# Nanobody design against a Bacillus sporulation protein

The binder covers a surface made mostly of β-strands on a sporulation protein from Bacillus sp. HMF5848, where exposed hydrophobic side chains lie among acidic and basic ones. The target sequence may represent just one domain of the protein. All structures and binding outcomes here come from computational prediction, not from experiment.

Target sequence: MMLWNYMSFSKIGTARVDLILPKDTYSPGDIIKGYYFIVGGARKQQVNRIESDFILFNQTEGTKKVIDFTTILTSKMITSAEENTFPFAFKIPFDIPFSSNDVSYYFHTRIAFHKGIESKDQDSIIIV

Starting nanobody: EVQLVESGGGLVQAGGSLRLSCVASGITSSYNIMAWYRQPPGNERDWVATILGARTDYADSVKGRFTVSRDNAKNTLYLQMNSLEPEDTATYYCWDRLDDIWGQGTLVTVSS

Predicted starting complex, target first:
């Protein structure tokens, strides 16, 4: 059974998002086409936005920055435990460094609901 | 660490203009991705605008009336609000999206 009543309730009540990509390796200028997979939480909620930030992390400097982002605007109602998909498309900028021991890339994805509850996911990719 | 302080709120008549400022302390290499949100009295926070580099996005309700901009030399994010309506009354917050840091908010009241 759930190890903690409160923890179990919170886990069950949380909507989830996962960004599904066709591969993990890309080149500058590529267009990524994938999808978001969303599972509703404990309550019916209206999704207002799905946002993904394309982030460069520089391990040597310990810094990160958003290179570009994409947004889906919607008013879709997602009921409890309902599974939904939304299309994802993203153009990788031309002028970015290749991945290396010091430079890594990932997408950080969030859902913005009408009530302000957000679910987050991260997906690493390699730029060659 | 980034800390954000909004200012410039106040009382303004409908049709008027107001400019909000958000000053960031700490190192920001251009405020990477920043946003304005607003919370009308008794309601949820609503997205207003996002800025990354030269790219700006706006909520439909403010498009054409509000302009987000920044001055990297001053570590300051701006929201120019024109043609204000009573429905624009809210506490306005700036948000550092990358670091997930919110300011304390500045109240804007638009009277009829």

Residues are numbered sequentially along each chain, without an antibody numbering scheme. Each step alters the reference, meaning the best design so far, and is compared with it.

Step 1. N32->H/G53->R changes CDR1 and CDR2 together, at positions where neither original residue has a steady contact with the target. The pair is predicted to strengthen binding and is carried forward. Binder R53 now hydrogen bonds to the backbone of target V66 and I67, and binder Y31 gains a backbone-to-backbone hydrogen bond with V66, while H32 makes no lasting contact. Better anchoring to this strand is a plausible explanation, but the credit cannot be assigned to either substitution alone.

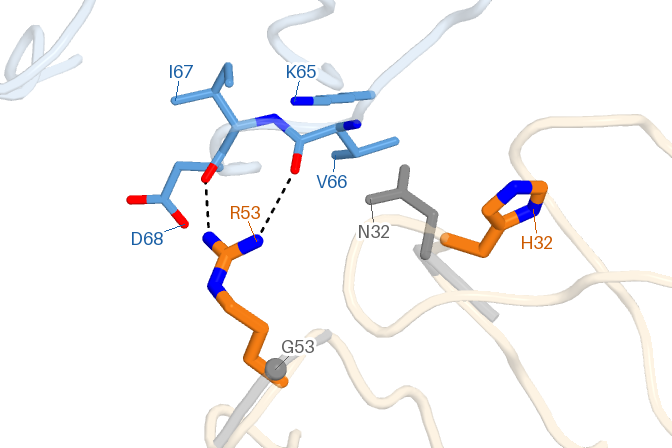
N32->H/G53->R near target K65, V66, I67 and D68, with old side chains in gray, new ones in orange and target residues in blue. Only one of the repeated predictions is pictured each time, with dashes for its possible hydrogen bonds; the text goes by what most predictions agree on, which may be fewer bonds.

Step 2. R55->T replaces a CDR2 arginine that forms a salt bridge with target D68, hydrogen bonds to the backbone of F69 and packs against that residue. Predicted affinity is much lower, and the reference is kept. Threonine still touches F69, but the salt bridge and hydrogen bond are gone. A short, neutral side chain apparently cannot stand in for a long, positive one here.

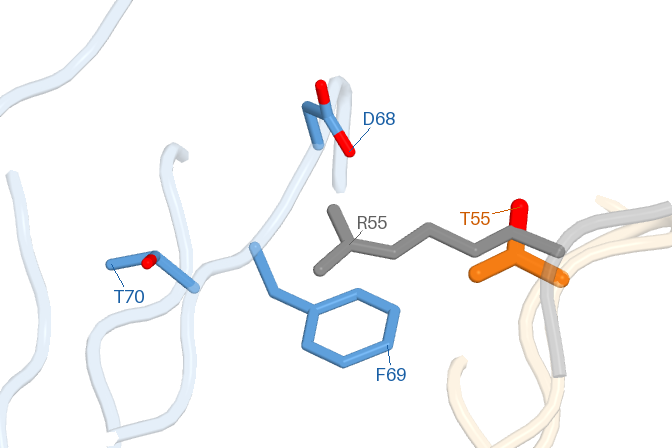
R55->T beside target D68, F69 and T70.

Step 3. L98->M alters the CDR3 leucine that rests against target I55, K64 and V66. The variant ranks worse and is dropped. Methionine keeps K64 and V66 but loses I55, and binder R53 loses its hydrogen bond to the V66 backbone. Both side chains are hydrophobic, so the difference is probably one of shape, with leucine fitting this patch more closely than the flexible, unbranched methionine.

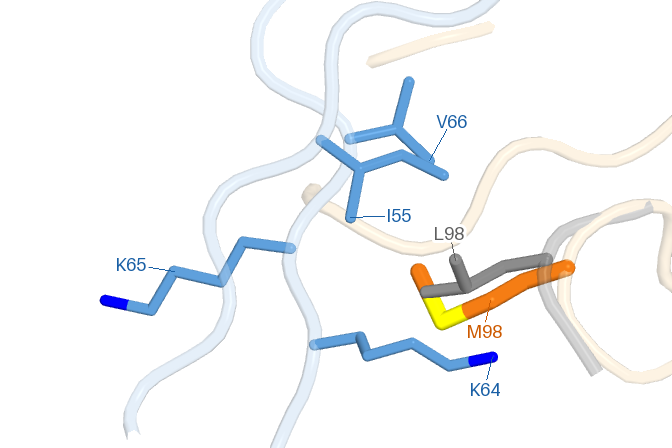
L98->M with target I55, K64, K65 and V66.

Step 4. R55->K returns to the CDR2 arginine that engages target D68 and F69. Predicted affinity is higher, and this design becomes the reference. Lysine retains the salt bridge, the backbone hydrogen bond and the packing, and nearby binder D57 gains a hydrogen bond to target T71. The positive charge seems to be the essential feature, and the smaller head group may let the loop settle more favorably.

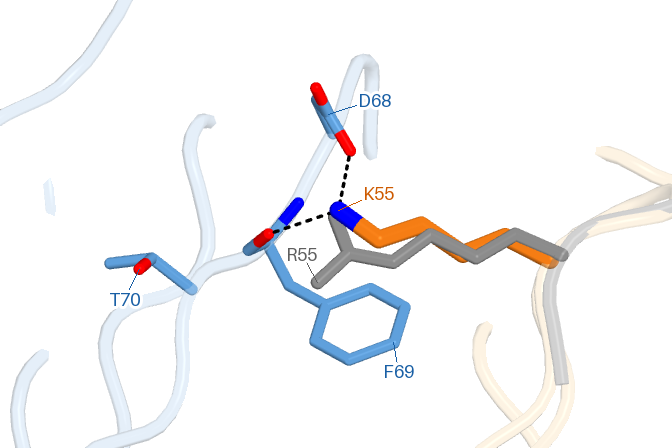
R55->K beside target D68, F69 and T70.

Step 5. K55->L puts a hydrophobic side chain in place of the lysine that pairs with target D68 and contacts F69. This is predicted to weaken binding greatly, so lysine stays. The variant has no reliably modelled complex from which to read contacts. Leucine can neither balance the charge of D68 nor donate a side-chain hydrogen bond, so it probably shares threonine's shortcoming.

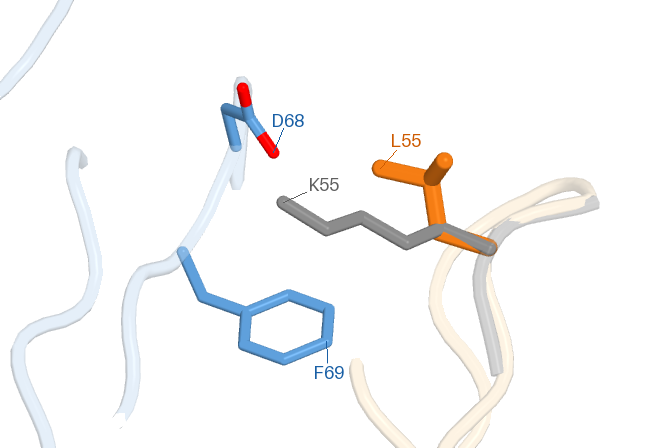
K55->L overlaid on the reference pose, with target D68 and F69.

Step 6. R97->H changes a CDR3 arginine that forms salt bridges with target E51 and D53 and packs against E51 and R110, despite sharing the latter's charge. The variant ranks far worse and is discarded. Its position on the target is uncertain. Histidine is shorter and mostly uncharged at neutral pH, which likely makes it a poor partner for the acidic residues.

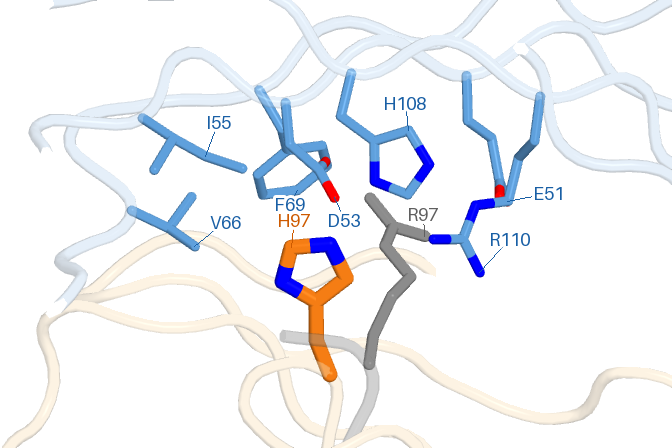
R97->H superimposed on the reference pose, near target E51, D53 and R110.

Step 7. L52->S/R97->D combines a change to the CDR2 leucine lying against target V66, D68 and F69 with a charge reversal at the arginine paired with E51 and D53. Predicted affinity falls sharply, and neither substitution is kept. No dependable binding mode emerges. Serine offers little hydrophobic surface and aspartate could repel the target's acids, but this step cannot separate the effects.

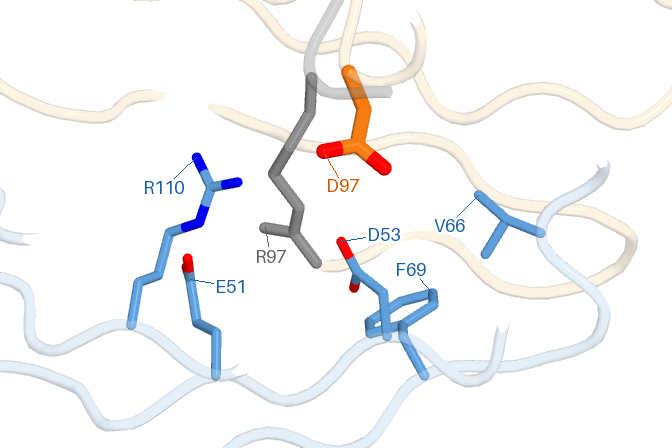
The R97->D substitution placed on the reference pose, with target E51, D53, V66, F69 and R110.

Step 8. T50->K lengthens and charges a small CDR2 residue that sits against target F69. The design ranks much worse, leaving the reference unchanged. The prediction does not settle on a trustworthy pose. There may be too little room for lysine beside the aromatic ring, and burying its charge there would be costly.

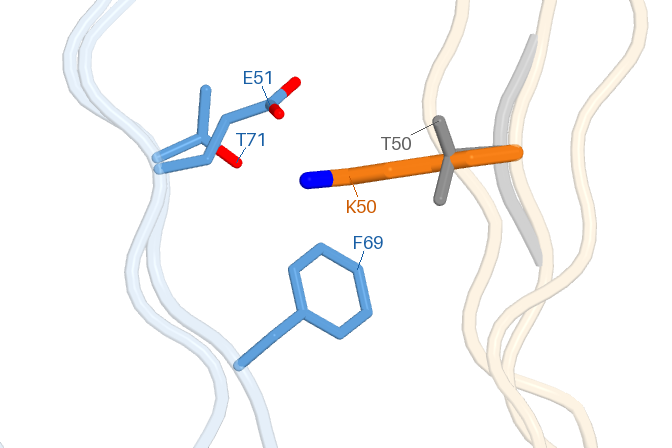
T50->K laid over the reference pose, with target E51, F69 and T71.

Step 9. L52->G removes the CDR2 side chain that covers target V66, D68 and F69. A large weakening of binding is predicted, and leucine is retained. The complex can no longer be modelled with confidence. Glycine would leave a gap over the hydrophobic V66 and F69 and could also loosen the loop, suggesting that the leucine's bulk matters in its own right.

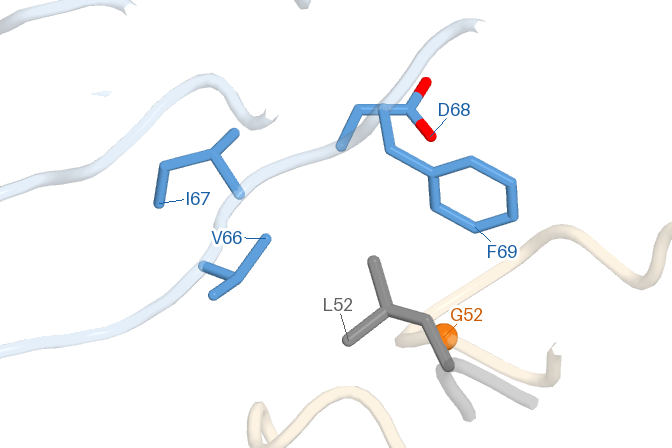
L52->G with target V66, I67, D68 and F69.

Step 10. R97->D, this time alone, reverses the charge of the CDR3 residue that bridges to target E51 and D53. Predicted affinity is far lower, so the reference stands. Again there is no reliable pose, and this substitution is enough to produce the kind of loss seen in step 7. Taken with the histidine result, it suggests that attraction to the acidic residues outweighs any repulsion from target R110.

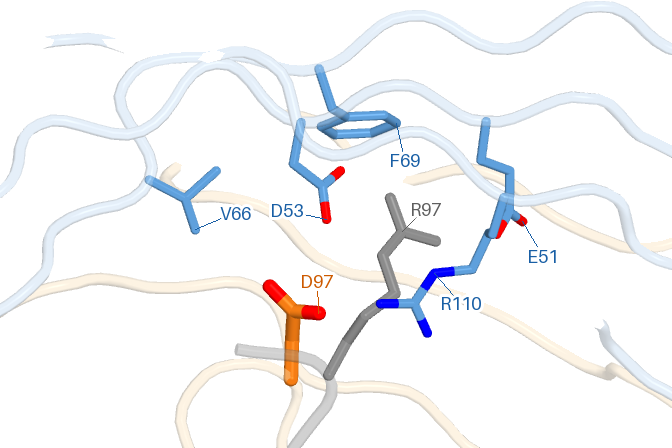
R97->D overlaid on the reference pose, near target E51, D53 and R110.

Step 11. D57->E adds a methylene group to the CDR2 aspartate that packs against target F69 and hydrogen bonds to T71. The change is predicted to strengthen binding, and the variant becomes the reference. Glutamate has the same partners, so the contacts alone do not explain the gain. Its extra reach may allow a more relaxed hydrogen bond.

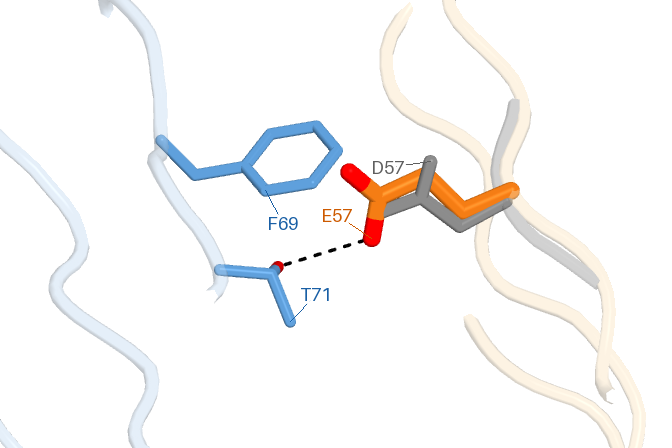
D57->E beside target F69 and T71.

Step 12. L52->M/L98->F swaps the CDR2 leucine on target V66, D68 and F69 and the CDR3 leucine on I55, K64 and V66 for other hydrophobic residues. The combination ranks far worse and is set aside. Its placement is too uncertain to interpret. Hydrophobic character alone is evidently not enough at one or both sites, though which substitution is responsible is unknown.

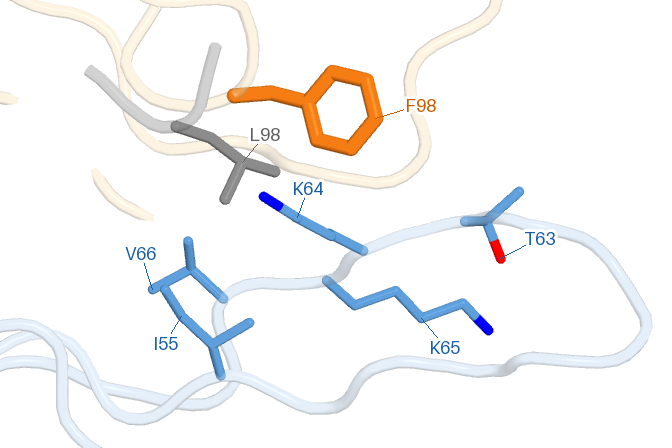
The L98->F substitution superimposed on the reference pose, with target I55, K64, K65 and V66.

Step 13. I33->N introduces a polar side chain in CDR1, where isoleucine packs against target D53, V66 and F69. Predicted affinity drops steeply, and isoleucine stays. Asparagine hydrogen bonds to target D53 and still touches V66, but it loses F69, and binder R97 no longer packs against target E51. The new hydrogen bond apparently does not repay the lost nonpolar packing.

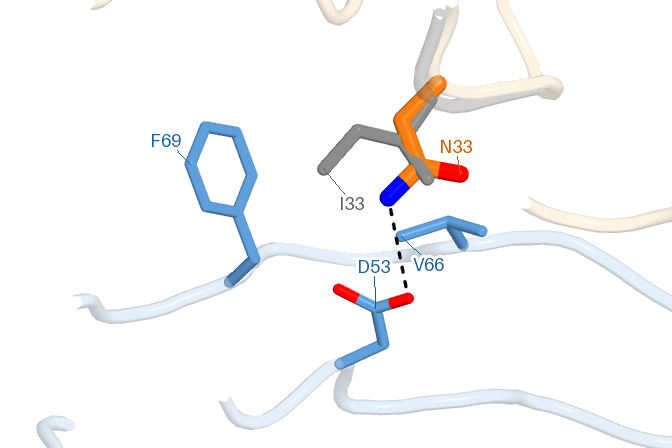
I33->N with target D53, V66 and F69.

Step 14. I101->N makes the same chemical exchange in CDR3, at a residue with no persistent target contact. The variant ranks about level with the reference and is not adopted. Asparagine also stays clear of the interface, which probably explains why an exchange that is costly at binder position 33 matters so little here.

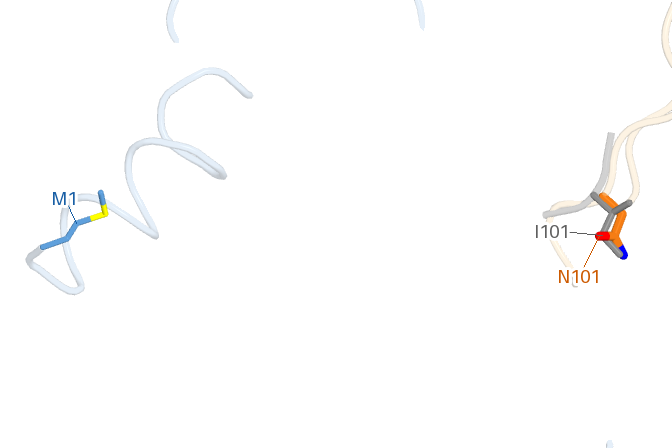
I101->N, shown with target M1.

Step 15. L98->G strips away the CDR3 side chain that lies on target I55, K64 and V66. This is predicted to weaken binding severely, and the reference is kept. Glycine makes no steady contact, and binder I33 loses its packing against target D53. The loss is larger than with methionine, consistent with a site that needs to be filled and prefers leucine's shape.

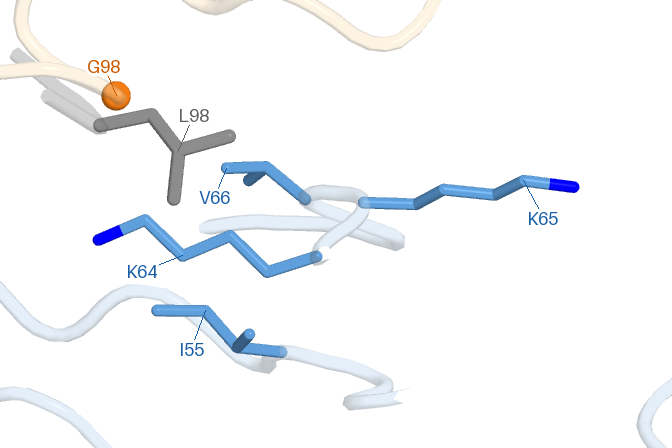
L98->G with target I55, K64, K65 and V66.

Step 16. Y31->S removes the aromatic ring from a CDR1 residue that touches target K65 and forms a backbone-to-backbone hydrogen bond with V66. Predicted affinity is essentially unchanged, and the reference keeps its tyrosine. Serine preserves both interactions. This position seems to contribute mainly through its main chain, with little need for the ring.

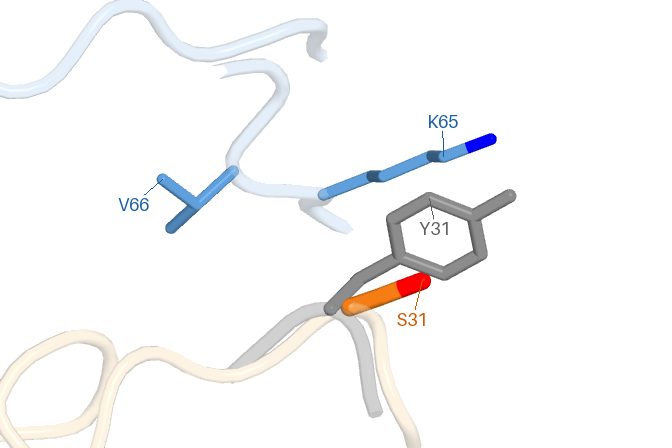
Y31->S beside target K65 and V66.

Step 17. K55->G/L98->I removes the CDR2 lysine that engages target D68 and F69 and moves the branch point of the CDR3 leucine on I55, K64 and V66. The design ranks much worse and is not carried forward. No convincing complex is predicted. Given steps 2 and 5, losing the lysine could be sufficient, so the effect of isoleucine remains unknown.

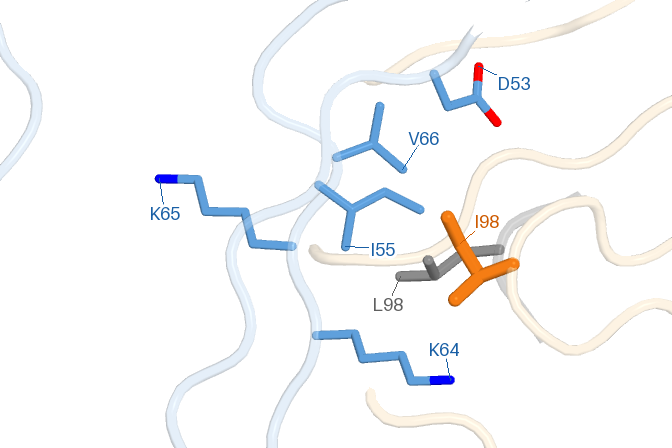
The L98->I substitution placed on the reference pose, with target D53, I55, K64, K65 and V66.

The best design is the reference from step 11, which carries N32->H/G53->R/R55->K/D57->E. It ranks far better than the starting nanobody, and its interface is predicted with confidence.

Final nanobody: EVQLVESGGGLVQAGGSLRLSCVASGITSSYHIMAWYRQPPGNERDWVATILRAKTEYADSVKGRFTVSRDNAKNTLYLQMNSLEPEDTATYYCWDRLDDIWGQGTLVTVSS

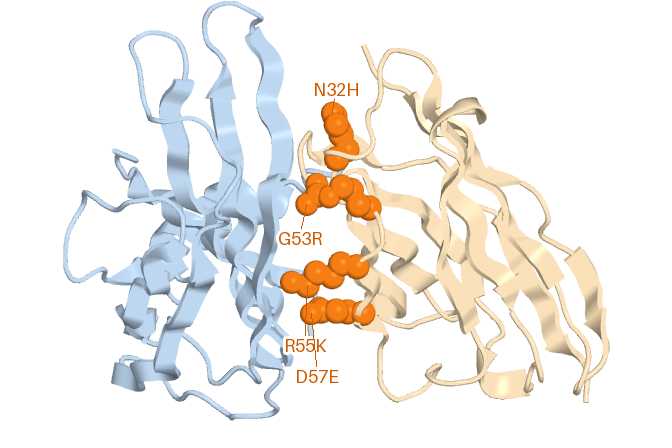
The whole final complex, with the target in pale blue, the binder in pale orange and side chains that differ from the start as orange spheres.

On this target, the predictions favor close hydrophobic packing around V66, F69 and I55. Binder I33, L52 and L98 supply it, with the compact T50 alongside F69. They also favor long, positive side chains facing the target's acids: arginine at binder position 97 for E51 and D53, and lysine, ahead of arginine, at position 55 for D68. Glutamate is preferred to aspartate at binder position 57, opposite target T71, and the H32/R53 pair is favored, with R53 reaching the backbone of target V66 and I67.

Binder Y37 and W47 on target R49, E44 on K115, W95 on R110 and D100 on K120 complete the modelled interface, but their importance is untested. Binder positions 31 and 101 tolerate the small polar replacements tried. The predictions argue against removing the positive charge at binder position 55 or 97, putting lysine at 50, making 33 polar, cutting 52 or 98 back to glycine, or assuming that another hydrophobic residue can replace L98.